# Substitutions in an antibody Fv against the glycine cleavage system H protein

Target, the bacterial glycine cleavage system H protein: MSTVEKDYQFAPSHEWVKNNNDGTVTIGISNHAQELLGDVVFIELPEQGDEITAGEQFTLVESVKAASDVYAPVSGEIIEINEALEDSPESINQSAFVEGWIVKVKLSEPEQLENLLSYEAYNAGIEE

Starting Fv: VH: QVQLVQSGAEVKKPGSSVKVSCKASGGSSSIRNLGISWVRQAPGQGLEWMGGILPKLGRLNYAQKFQGRVTITADESTSTAYMELSSLRSEDTAVYYCARSRLRRGLSVWGQGTTVTVSS VL: DIQMTQSPSSVSTSVGDRVTITCRASQDVDDKLAWYQQKPGKAPKLLIYDAKKLKSGVPSRFSGSGSGTDFTLTISTLQPEDFATYYCQQYLDIPNTFGGGTKVDIK

Co-folded model of the target and the binder:
């Protein structure tokens, strides 16, 4: 059974971070986040070259139930966006940890990864 | 990158209508996924937001001032948005712009503008 | 509707000067404020979004600050190509209203 997310780190606001081990990370929202949102119908992607700052919103996801900001778990420069989500935002529901990735970011402050939750700590927190 | 190309200049009589087109091309160019706003600028004046459309979400909004006279549409098959302004008056003389509207970023890309002159 | 009051309406200035333009919203617009530059006969161009975020490709001499109701655009060292009219716009609420503009002219 695939459990790629066990190696990811998490923000309490439900964003995940995959460390690519080359000074970059990939970011998306957790399976828990997409369950809370319901069916995702729209995402307003950022642009390549945008800078993001830990704790600040960087994109918007809209579902049939609500619009939700997505917050940056780390600071850096967006080097790639998942353009497929414009036409197929439901990939966030269907494959939150793989196909539902949103951005790839070149880290400006790699030490910020130390502030993120492990998979286990994150899951313990959302059960409460 | 998306580019917006508008239809050419028009001269109209009071009481008539004008329909300005805004063709999106480049990038992921489907008009269905694009928010498009319409903004006008009378000679020597500032910018005035008229309305906007986001077809994928079924969103269509008009500024109160233009409610009842403006119609904004989008045609997915031609990747073109339209703004139609009816019952034209001399004070509707302006340059009309379309712009890519981003919910969290304002108007990121602008068309070149369409001059509409209303004269008797 | 949220009114956007922009000041000054014009400023005469010289290359190399620091220019400050202000924009006040009649209601709290959080950080949902953009700044545009417009040259005569041209469409406006986005400079800054979310009050302080510089659009890619815009020179770093441009900066934005503020939140809520009071916002500022600063040009730290004016260049010849910066003579233009500048507009603020809020995009929290419909209609997405603009300020009245600030014309920056050569002295």
């Amino acid at each position: 059974m695939s459990t790629v997310e066990k190696d990811y780190q998490f923000a309490p606001s439900h964003e995940w971070v995959k460390n690519n081990n080359d000074g970059t990370v990939t970011i998306g929202i957790s399976n828990h986040a997409q369950e809370l949102l319901g069916d995702v119908v729209f995402i307003e992607l950022p642009e390549q070259g945008d800078e993001i700052t830990a704790g600040e919103q960087f994109t918007l996801v809209e579902s049939v139930k609500a619009a939700s900001d997505v917050y940056a778990p780390v600071s850096g420069e967006i080097i790639e966006i998942n353009e497929a989500l414009e036409d197929s935002p439901e990939s966030i529901n269907q494959s939150a940890f793989v196909e539902g990735w949103i951005v790839k970011v070149k880290l400006s402050e790699p030490e910020q990864l130390e502030n993120l939750l492990s998979y286990e700590a994150y899951n313990a927190g959302i059960e409460e | 990158q998306v580019q917006l190309v508008q239809s050419g200049a028009e001269v109209k009589k009071p009481g008539s209508s004008v329909k300005v087109s805004c063709k999106a091309s480049g990038g992921s160019s489907s008009i269905r996924n694009l928010g498009i706003s319409w903004v006008r600028q009378a000679p020597g004046q500032g910018l005035e937001w008229m309305g906007g459309i986001l077809p994928k979400l079924g969103r269509l909004n008009y500024a109160q001032k233009f409610q009842g006279r403006v119609t904004i549409t989008a045609d997915e098959s031609t990747s073109t948005a339209y703004m139609e302004l009816s019952s034209l008056r001399s004070e509707d003389t302006a340059v009309y712009y379309c712009a890519r509207s981003r919910l969290r970023r304002g108007l990121s890309v602008w068309g070149q503008g369409t001059t509409v002159t209303v004269s008797s | 509707d949220i009114q956007m009051t922009q000041s000054p309406s014009s400023v005469s200035t010289s290359v190399g000067d620091r220019v400050t333009i202000t924009c006040r919203a009649s209601q709290d617009v959080d950080d949902k404020l953009a700044w545009y530059q417009q040259k005569p006969g041209k469409a406006p161009k986005l400079l800054i979004y979310d009050a302080k975020k510089l659009k890619s490709g815009v020179p770093s001499r441009f900066s934005g600050s503020g939140s809520g109701t009071d916002f500022t655009l600063t040009i730290s060292t004016l260049q010849p190509e910066d003579f233009a009219t500048y507009y603020c716009q809020q995009y929290l609420d419909i209609p997405n209203t603009f300020g009245g503009g600030t014309k920056v002219d050569i002295k």

Binder residues are marked HC (heavy chain) or LC (light chain) and numbered sequentially along each chain. Unmarked residues belong to the target. All structures and effects described here were computed, with the interface assessed in predicted models rather than by measurement.

The site was an acidic surface, including E44, E47, D50, E62, E86 and D87, with hydrophobic side chains at V41, F42 and L60. In the starting model, CDR-H2 lay over V41 and F42, while the arginine-rich CDR-H3 ran alongside E44 to E47. Each round was compared with the template, the best design up to that point.

## Round 1: HC S28N/HC L54Y

Binding was evaluated for HC S28N/HC L54Y, which was predicted to hurt it. In CDR-H1, HC S28 had grazed target E86, whereas asparagine rested against E83. In CDR-H2, tyrosine kept the leucine's contact with F42. LC S56 reached G49, but HC R59 lost its salt bridge to E62, a possible source of the decline.

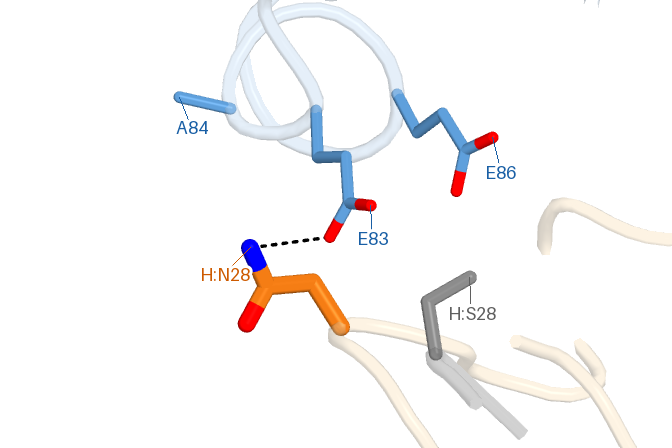
HC S28N beside target E83, A84 and E86, with the old side chain gray, the new one orange and target residues blue. These views use one predicted model apiece and draw its polar contacts as dashes; the discussion ignores those that don't recur across predictions.

## Round 2: HC R59S

With HC R59S, predicted binding suffered. This CDR-H2 arginine had paired with target E62, and the short, neutral serine found no lasting partner. HC R104 also lost L60 and D69. New bonds from HC N33 to the E86 backbone and LC K53 to E56 apparently did not compensate.

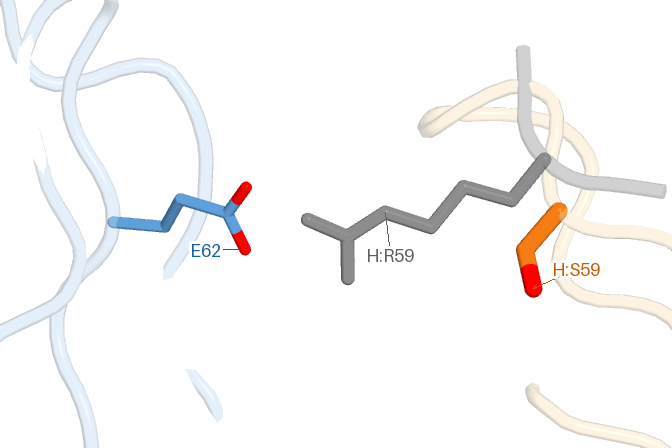
HC R59S with target E62.

## Round 3: HC L54V/LC Y49N

Modelled binding with HC L54V/LC Y49N worsened sharply. HC L54 had lain against target F42, and the framework residue LC Y49 had just brushed D50. The variant could not be placed reliably. Valine may have been too short for F42, but either substitution could have been responsible.

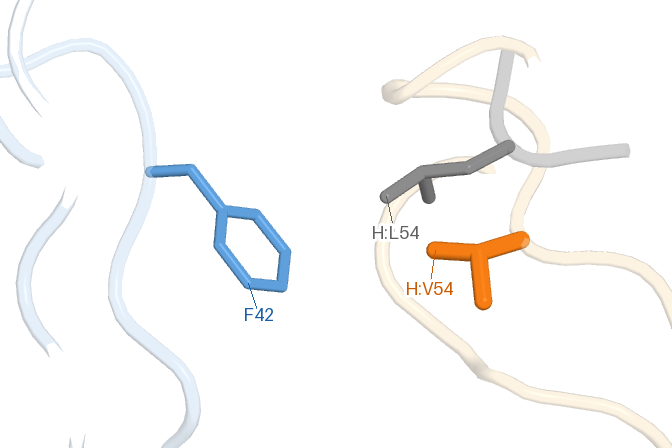
HC L54V with target F42.

## Round 4: HC L57P/HC S108K

HC L57P/HC S108K was predicted to hurt binding greatly, and no dependable complex emerged. HC L57 had covered target V41 and F42, while HC S108 in CDR-H3 had only skimmed E47. Proline restricts the backbone and may have distorted CDR-H2, although the lysine's effect was not separated.

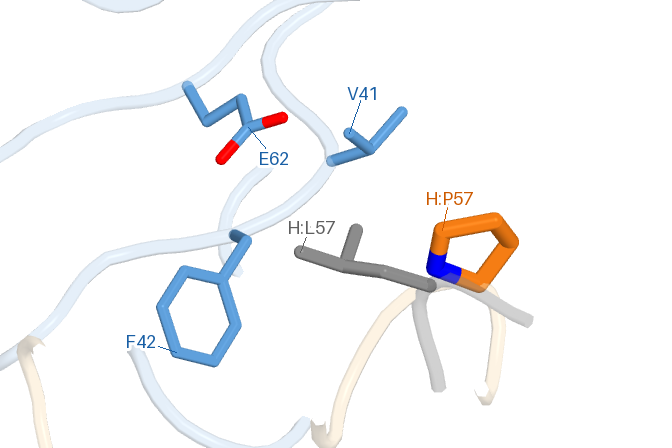
HC L57P, laid onto the template's pose, with target V41, F42 and E62.

## Round 5: HC R104K/LC K55S

For HC R104K/LC K55S, computed binding suffered. At HC 104 in CDR-H3, lysine kept the arginine's backbone hydrogen bond to target E44, packing against L60 and salt bridge to D69. In CDR-L2, serine gave up the salt bridge to E47. LC K53 gained E56, but HC K56 lost the E86 backbone. The lost polar contacts offered a plausible explanation.

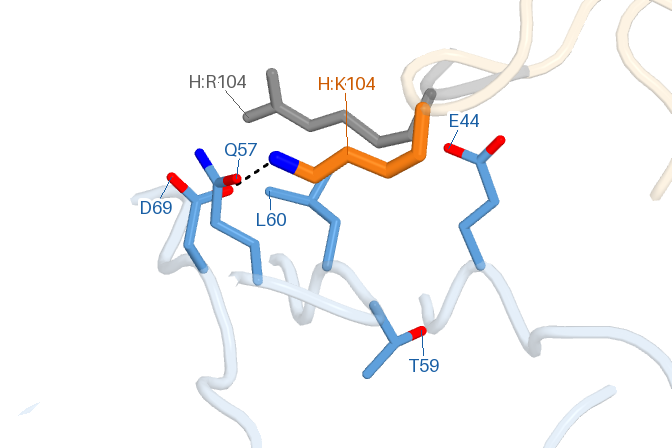
HC R104K with target E44, Q57, T59, L60 and D69.

## Round 6: HC L54E/LC D31G

Predicted binding with HC L54E/LC D31G worsened greatly, leaving no trustworthy model of the complex. Glutamate replaced the leucine beside target F42, and glycine replaced a CDR-L1 aspartate at the fringe of Q57. A carboxylate would probably suit neither the aromatic ring nor its acidic surroundings, though glycine may also have loosened its loop.

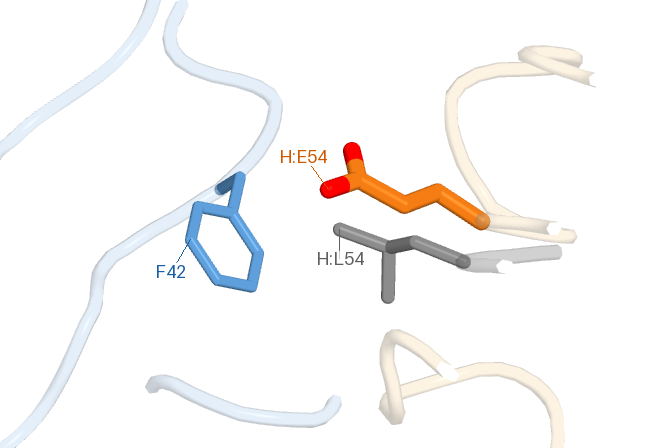
HC L54E with target F42.

## Round 7: HC L103Q/LC S56N

Evaluation of HC L103Q/LC S56N predicted that the pair helped binding, and it became the template. In CDR-H3, glutamine retained the leucine's backbone bond to target E44 and contact with L60, while its amide added a hydrogen bond to E62. In CDR-L2, asparagine reached G49 where serine had lacked a stable partner. HC N33 also settled against E86. Either substitution could have supplied the gain.

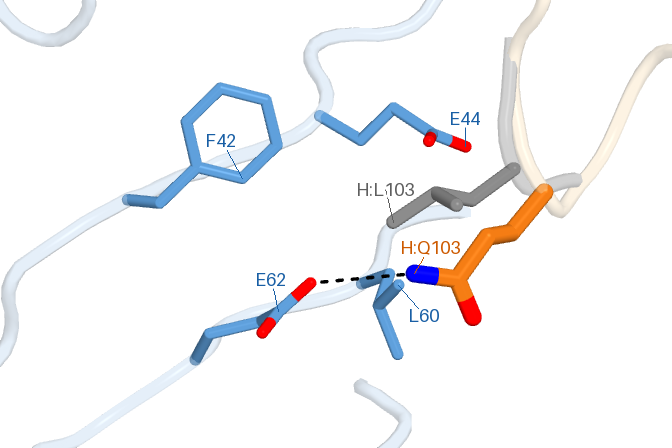
HC L103Q with target F42, E44, L60 and E62.

## Round 8: HC L57F/HC R105M

With HC L57F/HC R105M, expected binding suffered heavily, and the Fv's placement became uncertain. Phenylalanine added bulk where leucine had met target V41 and F42. Methionine removed the CDR-H3 charge that had paired with E47 and D50. Crowding, lost charge pairing or both may have been at fault.

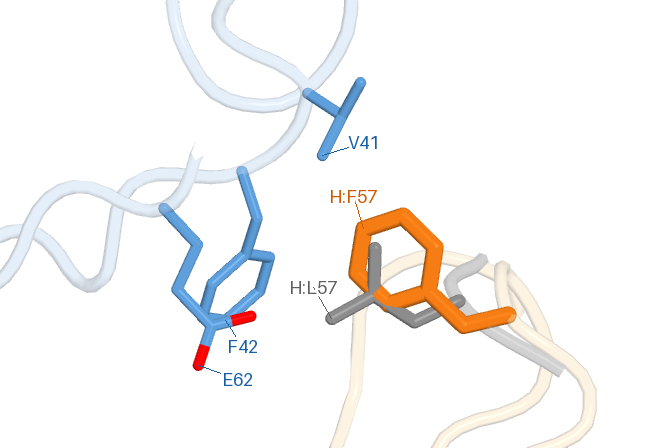
HC L57F with target V41, F42 and E62.

## Round 9: HC N33S/LC Y49R

Modelled binding with HC N33S/LC Y49R fell steeply. HC N33 in CDR-H1 had touched target E86 and hydrogen-bonded to D87, which serine might not reach. Arginine at LC 49 offered a positive charge near D50 but removed a framework aromatic. Without a reliable structure, the cause remained open.

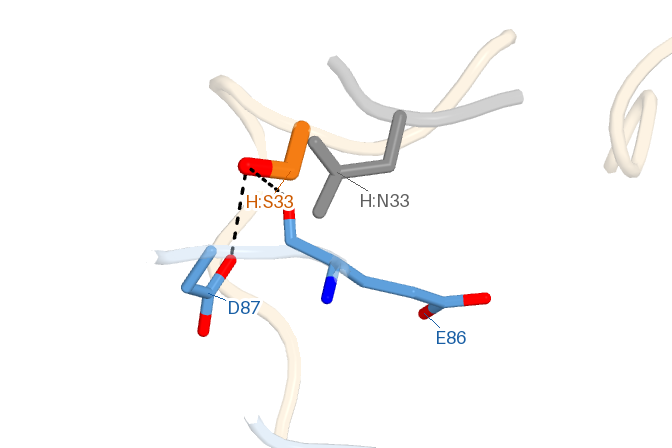
HC N33S with target E86 and D87.

## Round 10: HC R104L/LC K52H

HC R104L/LC K52H was predicted to help binding and was carried forward. At HC 104, leucine gave up the salt bridge to target D69, kept the backbone bond to E44, and extended the packing from Q57 and L60 to E44 and T59. In CDR-L2, histidine reduced a salt bridge with E56 to a glancing contact. Closer packing may have offset the lost charge pairs, but neither substitution could be credited alone.

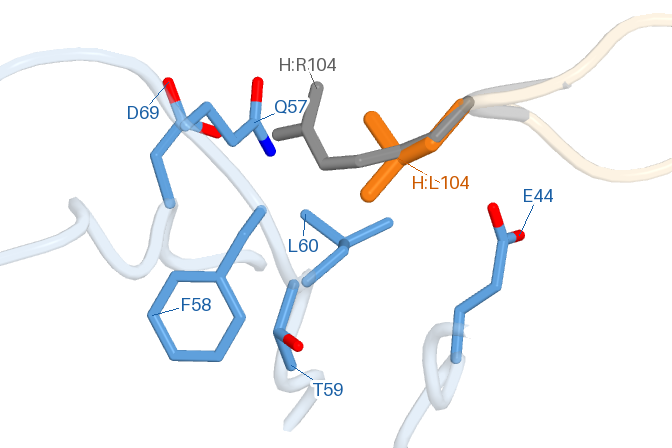
HC R104L with target E44, Q57, F58, T59, L60 and D69.

## Round 11: HC R105W/LC N56L

For HC R105W/LC N56L, predicted binding suffered badly. Tryptophan lay against target E44, L45, P46 and F58 and hydrogen-bonded to D50, but the arginine's salt bridges to E47 and D50 were gone. LC L56 rested on G49, which asparagine had by then only grazed. LC K55 picked up E47, while HC R102 and HC L104 lost packing against E44. Broader contact seemed a poor replacement for charge at HC 105.

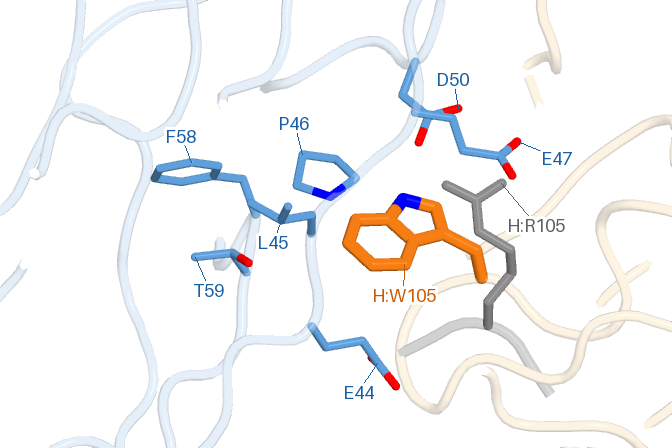
HC R105W with target E44, L45, P46, E47, D50, F58 and T59.

## Round 12: HC L57P

Computed binding with HC L57P alone worsened greatly. Proline lost the leucine's contact with target F42 and merely brushed E62. HC K56 lost the E86 backbone and HC R102 its packing against E44 and E47, although LC N56 gained a bond to the Q48 backbone. Proline could therefore have sufficed to cause the decline in round 4.

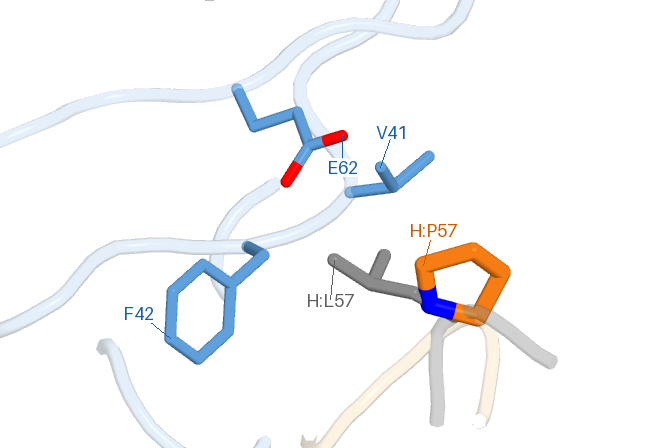
HC L57P with target V41, F42 and E62.

## Round 13: HC K56R

Binding was evaluated for HC K56R, which was predicted to help and gave the new template. The CDR-H2 lysine had hydrogen-bonded to the backbone of target E86. Arginine instead bonded to the backbones of V41 and D87 and lay against F42. Its flat guanidinium group, able to donate hydrogen bonds in several directions, probably allowed it to span these parts of the site.

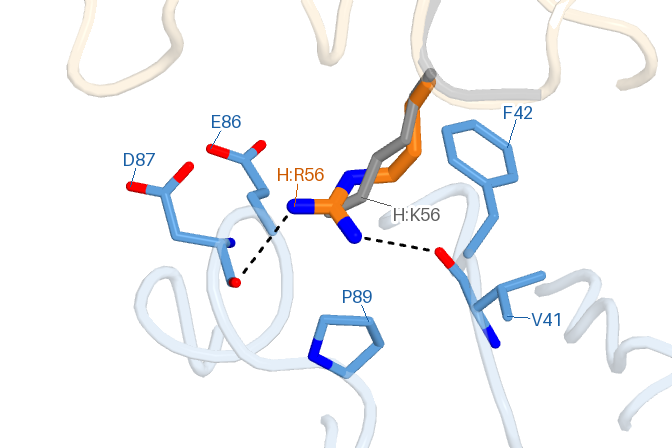
HC K56R with target V41, F42, E86, D87 and P89.

## Round 14: HC L104R

With the reversion HC L104R, predicted binding was essentially unaffected, and the template kept leucine. Arginine retained the backbone bond to target E44 and contact with Q57 but lost packing against E44 and T59. LC K53 gained a bond to the Q57 backbone. Leucine thus had no clear advantage here, which cautioned against crediting it for round 10.

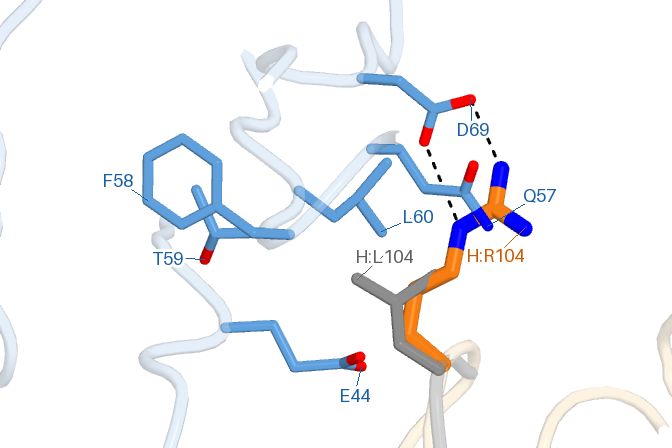
HC L104R with target E44, Q57, F58, T59, L60 and D69.

## Round 15: HC L54N/HC L104R

Modelled binding with HC L54N/HC L104R worsened. HC R104 behaved as before, while asparagine scarcely reached target F42, despite added contacts from HC R56 to D87 and HC L57 to E62. Because the reversion alone had been neutral, the loss pointed to HC L54N, whose polar amide was presumably a poorer partner than leucine for the ring.

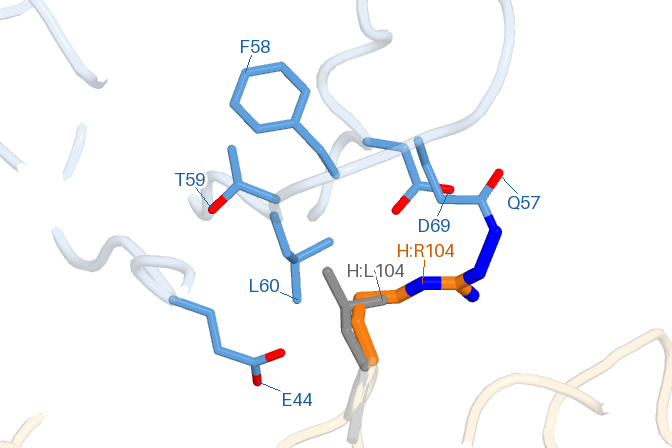
HC L104R with target E44, Q57, F58, T59, L60 and D69.

## Round 16: HC L54N/HC R102L

HC L54N/HC R102L was predicted to hurt binding severely, and no credible complex was obtained. In CDR-H3, HC R102 had lain along target E44 and E47, bonded to the L45 backbone and formed a salt bridge with E47. Leucine's side chain could supply neither polar interaction, which probably compounded the weaker contact of HC N54 with F42.

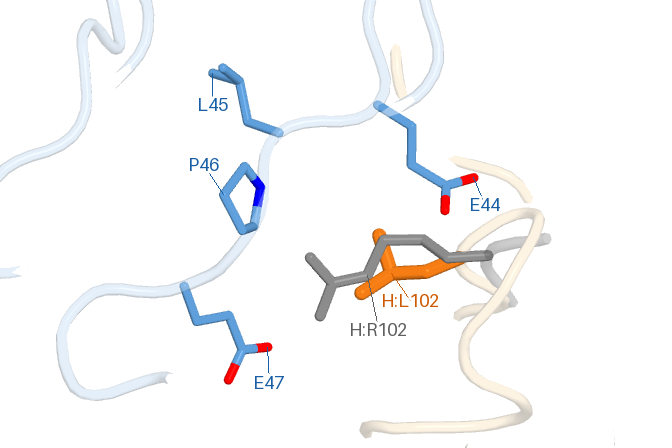
HC R102L, laid onto the template's pose, with target E44, L45, P46 and E47.

## Round 17: HC R102W/LC Y49N

For HC R102W/LC Y49N, expected binding suffered greatly. Tryptophan touched target E44, L45 and E47 but lost the arginine's hydrogen bond and salt bridge, and LC N49 lost the tyrosine's faint contact with D50. HC R105 also let go of E47, and HC L104 lost packing against E44. New contacts, including LC K55 with E47 and LC K32 with Q57, did not make up the difference. Disrupted charge pairing was a likely cause, although the framework substitution may have contributed.

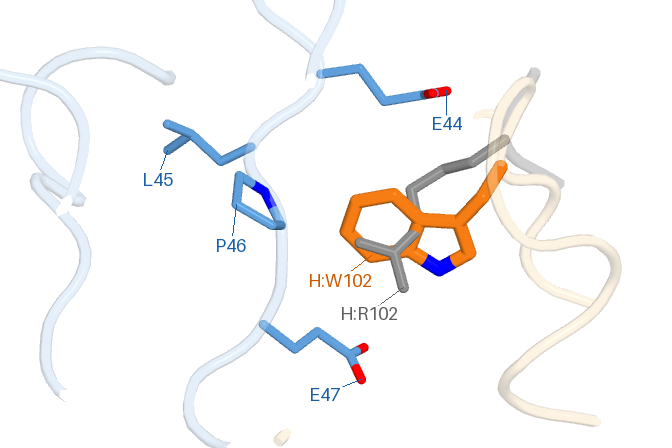
HC R102W with target E44, L45, P46 and E47.

## The resulting design

The best design came from round 13 and carried HC K56R/HC L103Q/HC R104L/LC K52H/LC S56N. It was predicted to bind far better than the starting Fv, with a confidently modelled interface.

Final Fv: VH: QVQLVQSGAEVKKPGSSVKVSCKASGGSSSIRNLGISWVRQAPGQGLEWMGGILPRLGRLNYAQKFQGRVTITADESTSTAYMELSSLRSEDTAVYYCARSRQLRGLSVWGQGTTVTVSS VL: DIQMTQSPSSVSTSVGDRVTITCRASQDVDDKLAWYQQKPGKAPKLLIYDAHKLKNGVPSRFSGSGSGTDFTLTISTLQPEDFATYYCQQYLDIPNTFGGGTKVDIK

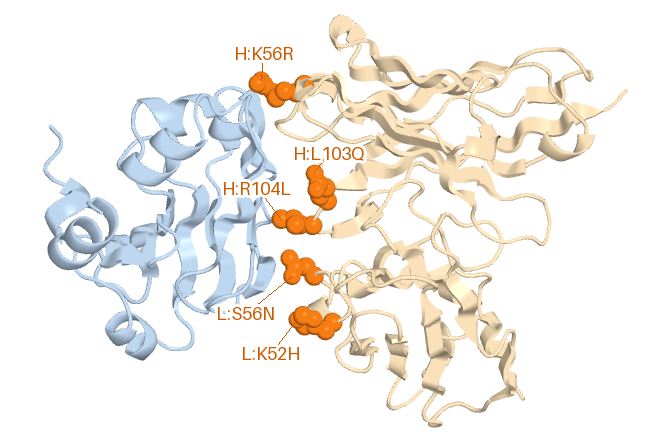
The final complex, with the target pale blue, the binder pale orange and side chains that differ from the start as orange spheres.

## What the target asked of a binder

The predictions favored positive charge at particular positions: HC R59 against target E62, HC R102 against E47, and HC R105 against E47 and D50. Around F42 they favored leucine at HC 54 and HC 57, with arginine at HC 56 linking the V41 and D87 backbones.

HC 103 and HC 104 held target E44 through backbone hydrogen bonds, which persisted across the side chains tried. Glutamine suited HC 103, although its bond to E62 was absent from the final model, and leucine or arginine served at HC 104. At the edges, small polar residues met the target: HC S28 at E83, HC S29 at E86, HC N33 at D87 and LC N56 at the Q48 backbone.

The clearest changes to avoid, by prediction, were proline at HC 57, serine at HC 59 and asparagine at HC 54. Hydrophobic replacements for HC R102 or HC R105, and substitutions at LC Y49, appeared only in much poorer designs, though always alongside another change.